Engineer: The target is an anti-sigma factor antagonist from Acetobacteraceae: MDIKVNIRPEGTEVSLSGKLTFAAHAAFRTVVTEHVDRPGGQAVTLDLGGIEYIDSAGLGMLLLAREAAQKHGRAVILRGARAQVARILSVSKFDLLFGIRP

The starting nanobody, numbered sequentially along the chain, is: QVQLQESGGGLVQAGGSLRLSCAASGHTSSIAIMGWFRQAPGKEREFVGAIDLSSGSTSYADSVKDRFTISRDNAKNTVYLEMNNLKPEDTAVYYCAAFVFDYTSGGPEFASDYWGQGTQVTVSS

Analyst: However plausible they seem, all structures and binding effects here are computed, not measured.

Engineer: Binder G106, in CDR3, grazes target V91 and S92. Is G106Q a predicted downgrade from the starting design?

Analyst: Yes, a large one, with no reliable pose. Such faint contacts don't explain why, and the starting design remains the parent.

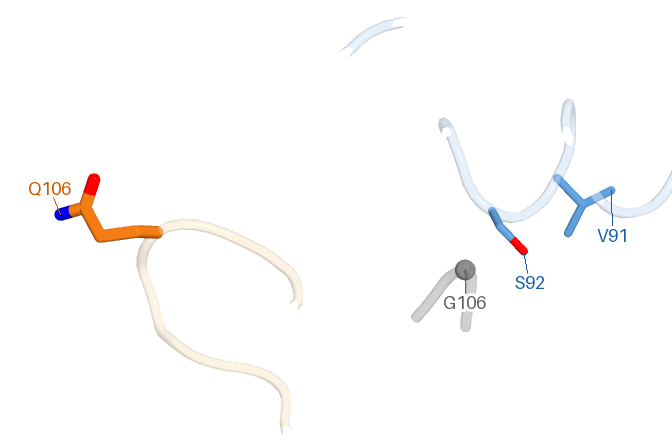
G106Q overlaid near target V91 and S92, with old side chains gray, new ones orange and target residues blue. Dashes in these pictures mark polar contacts in a single prediction; only those that persist from model to model count as bonds in the text.

Engineer: In CDR3, F99 rests against target F22, H25, A57, M61 and L64, while P108 brushes L59, L63 and F94. How does F99Y+P108D look?

Analyst: Very poor; predicted binding collapses and the pose is uncertain. Both replacements bring polar groups to a mostly greasy surface, so either could be responsible.

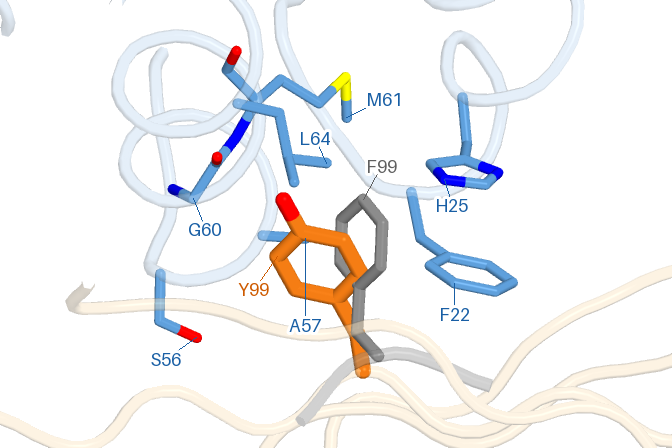
F99Y among target F22, H25, A57, M61 and L64.

Engineer: Would you expect F99L, at that same site, to destabilise the complex?

Analyst: No, the complex is likely stabilised, and this becomes the parent. Leucine keeps target F22, A57 and L64, and binder A111 gains a backbone hydrogen bond to target E67. A smaller hydrophobic side chain may let the loop settle closer.

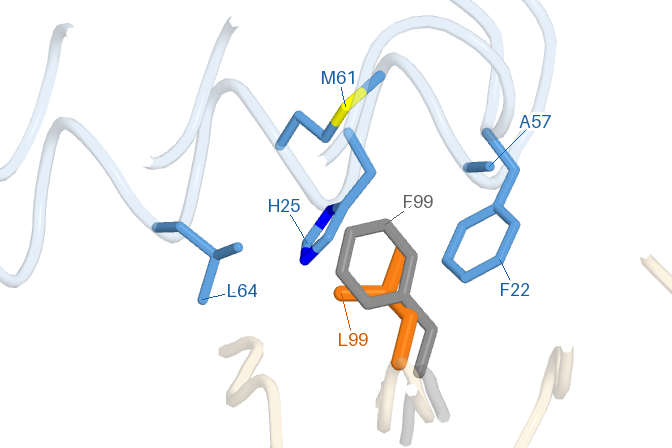
F99L beside target F22, A57 and L64.

Engineer: Binder A97, at the base of CDR3, hardly reaches target F22. Does A97W damage the interface?

Analyst: Yes, predicted binding suffers. The nanobody docks differently, with tryptophan against target S92 and K93, perhaps because the ring cannot fit the original arrangement.

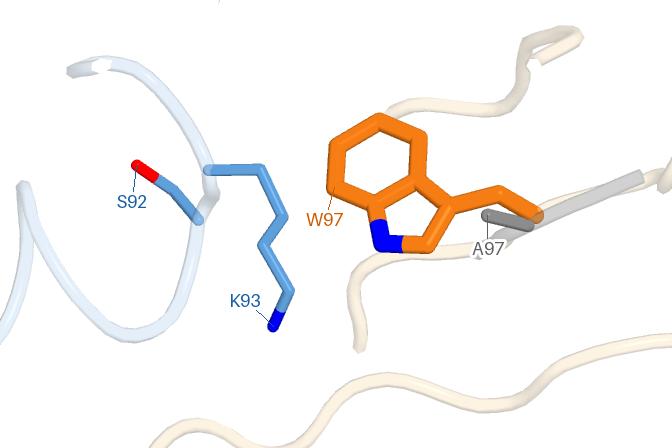
A97W in the variant's pose, with target S92 and K93.

Engineer: F110 in the parent's CDR3 skims target L63 and E67. Should F110L count as a downgrade?

Analyst: No, it is predicted to be a lateral move, so the parent stays. Leucine leans on target E67, but binder L99, F101 and P108 lose their packing with target F22, A57 and L63, respectively. The changes may cancel.

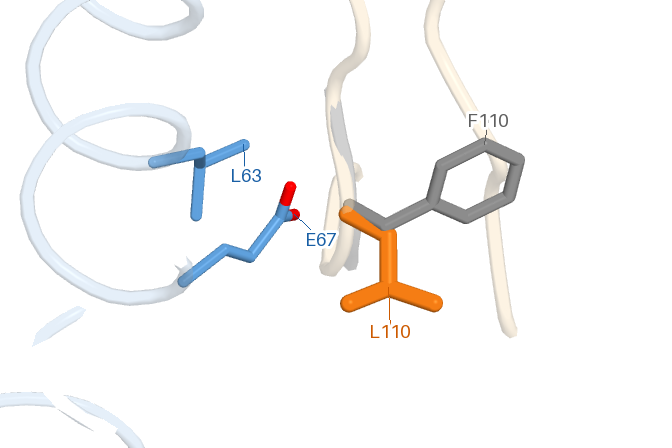
F110L near target L63 and E67.

Engineer: Binder D113, also in CDR3, hydrogen-bonds to target H25, forms a salt bridge with R29, and lies against H25 and L64. How does D113L look?

Analyst: Predicted binding deteriorates sharply, leaving no dependable pose. Leucine is similar in size but can make neither polar interaction, which suggests the carboxylate is what matters.

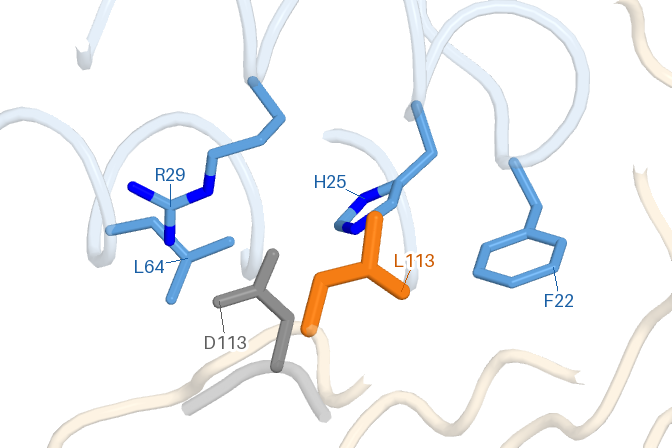
D113L overlaid near target H25, R29 and L64.

Engineer: Binder A111 nestles against target G60, L63 and L64, its backbone bonded to E67. Would A111P destabilise the complex?

Analyst: Yes, likely severely; no convincing pose emerges. Proline lacks a backbone NH and restricts the loop, so it may break that bond or spoil the close fit against the helix.

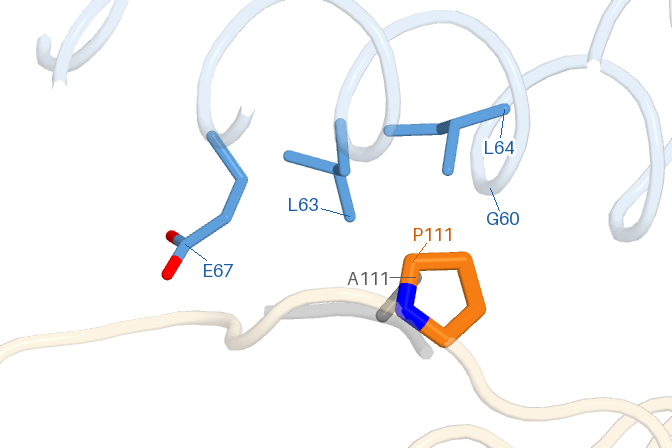
A111P with target G60, L63, L64 and E67.

Engineer: Binder P108 sits on target L63 and F94, F110 skims L63 and E67, and D113 holds H25 and R29. Does P108L+F110L+D113G damage the interface?

Analyst: Yes, binding likely suffers greatly, and the pose is unresolved. F110L alone is tolerated, so suspicion falls on losing the aspartate's bonds or the proline's rigidity.

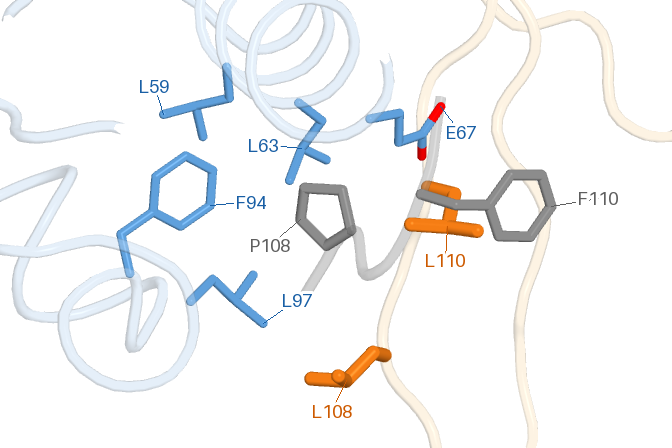
P108L and F110L overlaid near target L63, E67 and F94.

Engineer: I33 in CDR1 contacts target F22 and A57, and F101 in CDR3 covers S56, A57 and G60. With D113 again involved, is I33V+F101W+D113G a downgrade?

Analyst: Yes, a steep predicted one, without a trustworthy pose. Losing the salt bridge could suffice, though valine may pack less fully and tryptophan may crowd the helix.

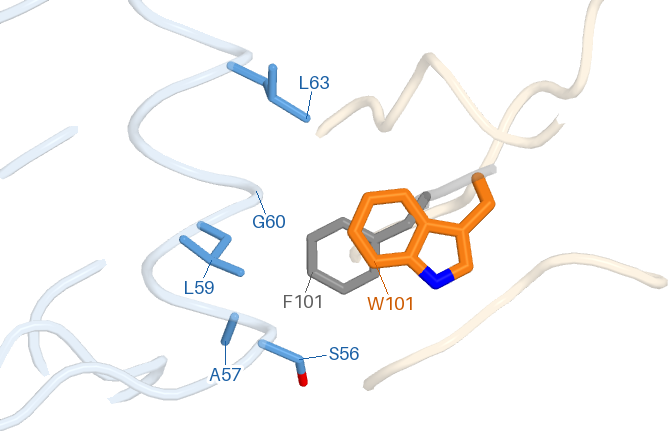
F101W overlaid near target S56, A57 and G60.

Engineer: In CDR3, V100 has no consistent target contact, and E109 grazes target L63 and E67. How does V100A+E109D look?

Analyst: Promising: predicted binding improves, making this the parent. Binder D109 meets target L97, A100 still has no steady partner, and binder F101 loses target A57. These contacts don't readily explain the gain.

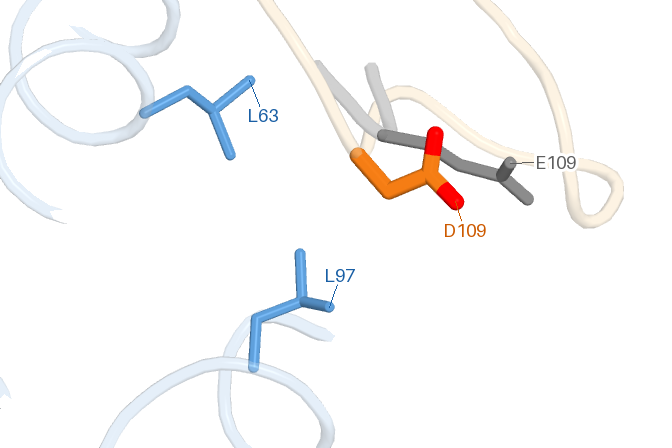
E109D near target L63 and L97.

Engineer: Binder F101 now rests on target G60, S112 brushes L64, and D113 still pairs with H25 and R29. Would F101H+S112R+D113E destabilise the complex?

Analyst: Yes, it is likely much less stable, with no clear pose. Glutamate keeps the charge but may overreach its partners; the more polar histidine or bulky arginine could equally be to blame.

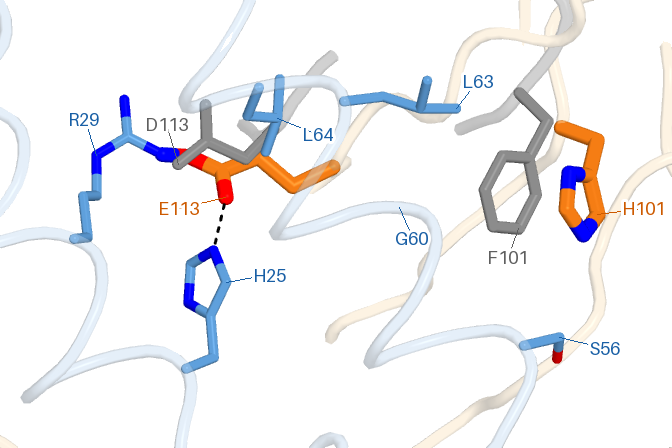
D113E and F101H with target H25, R29, G60 and L64.

Engineer: Binder F110 makes only glancing contact with target L63 here. Does F110Y damage the interface?

Analyst: No, binding likely holds, and the parent stays. Tyrosine lies against target E67. With leucine also accepted, this looks like a forgiving edge position.

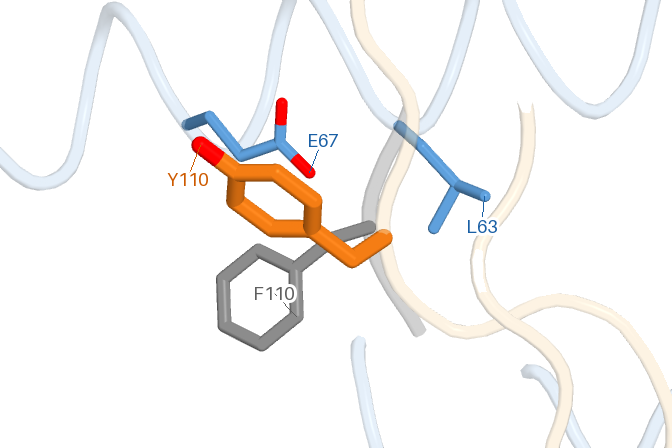
F110Y near target L63 and E67.

Engineer: Binder D109 contacts target L97. Is reverting it, with D109E, a downgrade?

Analyst: No, essentially a predicted tie, so D109 stays. Glutamate lightly touches target L63, R66, E67 and L97. Since either acid serves, the earlier gain may owe more to V100A, perhaps through loop shape.

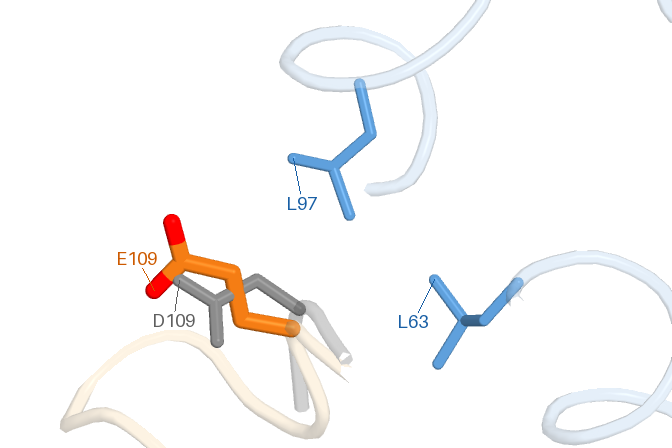
D109E near target L63 and L97.

Engineer: G35 in CDR1 hardly reaches target F22, while binder F101 rests on G60 and D109 on L97. How does G35Y+F101Y+D109E look?

Analyst: Very poor in the prediction, with no settled pose. D109E alone is harmless, which points to the tyrosines. A ring replacing glycine could easily crowd the site around target F22.

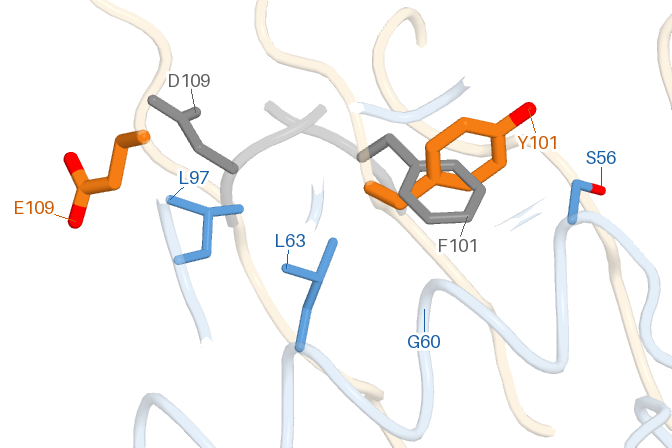
F101Y and D109E overlaid near target G60, L63 and L97.

Engineer: M34 in CDR1 grazes target F22, and binder D102 and G106 have no lasting contacts in this parent. Would M34I+D102R+G106R destabilise the complex?

Analyst: No, it is likely stabilised, and this becomes the parent. Binder R106 lies on target L96, I34 still grazes F22, and R102 has no steady partner. Arginine's long hydrocarbon stem may suit leucine, but no replacement is isolated. Despite the G106Q result, glycine is evidently not essential there.

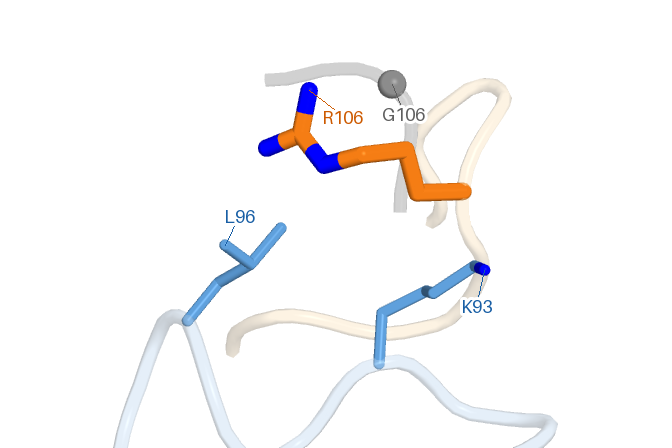
G106R in the variant's pose, with target K93 and L96.

Engineer: Binder I33 contacts target F22 and A57, D52 in CDR2 brushes S56, and R106 lies on L96. Does I33S+D52E+R106K damage the interface?

Analyst: Yes, binding likely suffers badly. Serine keeps target F22 but loses A57, and lysine scarcely reaches L96. Glutamate hydrogen-bonds to target S56 but approaches the negatively charged D55. Binder D109 and A111 also lose target L97 and G60, respectively. Repulsion and thinner packing may both contribute.

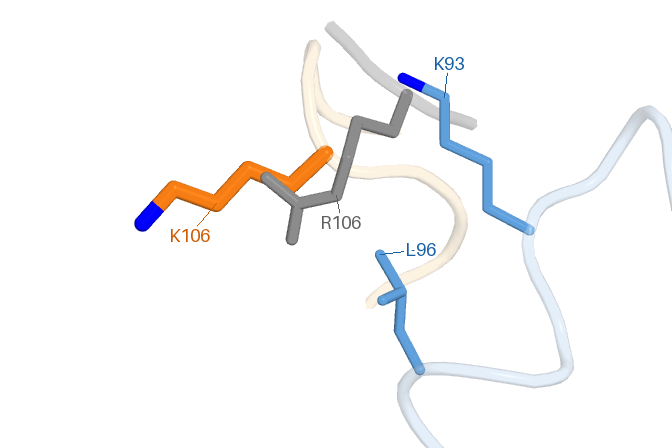
R106K near target K93 and L96.

Engineer: Binder D113 retains its bonds to target H25 and R29. Is D113R a downgrade?

Analyst: Yes, a major predicted one, with no credible pose. A positive charge facing target R29 would turn attraction into repulsion. Like D113L, this suggests the site needs its acid.

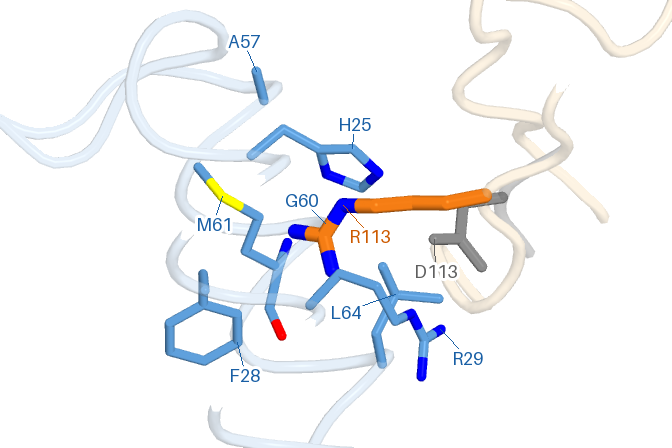
D113R overlaid near target H25, R29 and L64.

Engineer: A50 in CDR2 sits against target F22, binder F110 leans on E67, and S112 brushes L64. How does A50T+F110Y+S112A look?

Analyst: Predicted binding falls steeply, and the pose is indeterminate. F110Y is tolerated in an earlier parent, so the likelier causes are threonine crowding target F22 or the loss of serine's hydroxyl.

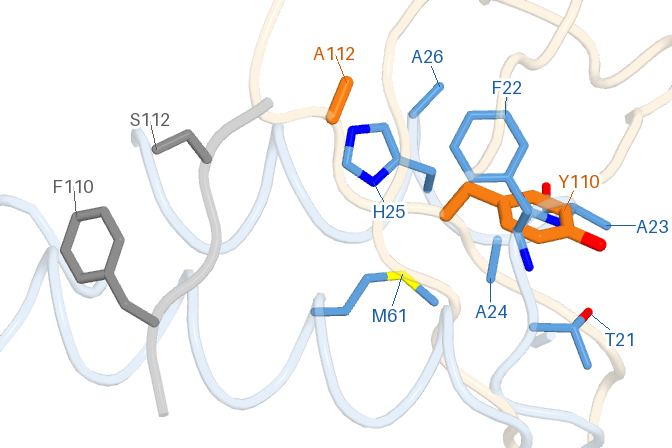
F110Y and S112A overlaid, with target F22, A23, H25 and A26 drawn.

Engineer: Would you expect S112G, at that light contact with target L64, to destabilise the complex?

Analyst: Yes, it is likely destabilised. Glycine has no steady contact, and although binder F110 gains target L63 and L64, binder L99, D109 and A111 lose L64, L97 and G60, respectively. Serine may help by holding the loop in shape.

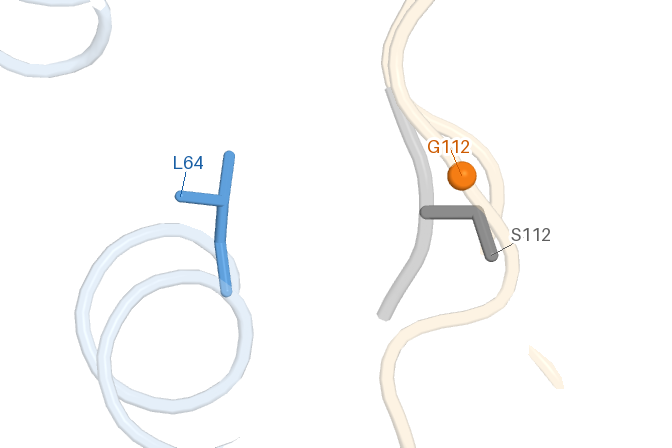
S112G beside target L64.

Engineer: Which design is best overall?

Analyst: The one carrying M34I+F99L+V100A+D102R+G106R+E109D, which has a confident modelled interface and far better predicted binding than the start: QVQLQESGGGLVQAGGSLRLSCAASGHTSSIAIIGWFRQAPGKEREFVGAIDLSSGSTSYADSVKDRFTISRDNAKNTVYLEMNNLKPEDTAVYYCAALAFRYTSRGPDFASDYWGQGTQVTVSS

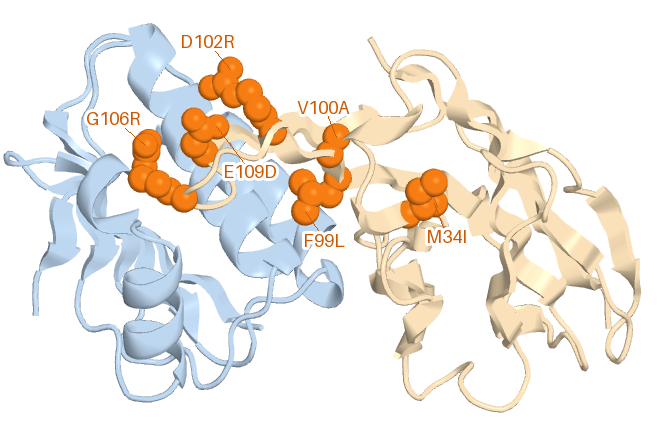
The final complex, target pale blue and binder pale orange, with side chains that differ from the start as orange spheres.

Engineer: What does this target want from a binder?

Analyst: The predictions favor hydrophobic cover for its helical face. Binder I33, A50, L99 and framework F37 surround target F22, with leucine preferred over phenylalanine at 99. Framework F47 covers target A23, and W115 covers H25 and A26. Binder F101 lies on target S56 and G60, while small A111 fits against G60, L63 and L64. The key polar anchor appears to be binder D113, paired with target H25 and R29.

At the edge, binder 109 accepts either acid, 110 accepts phenylalanine, leucine or tyrosine, and R106 reaches target L96. The predictions argue against replacing D113, or placing tryptophan at 97, proline at 111 or glycine at 112. Less certainly, since these changes come in combination, they discourage larger side chains at binder 35 and 50, and an acid reaching toward target D55.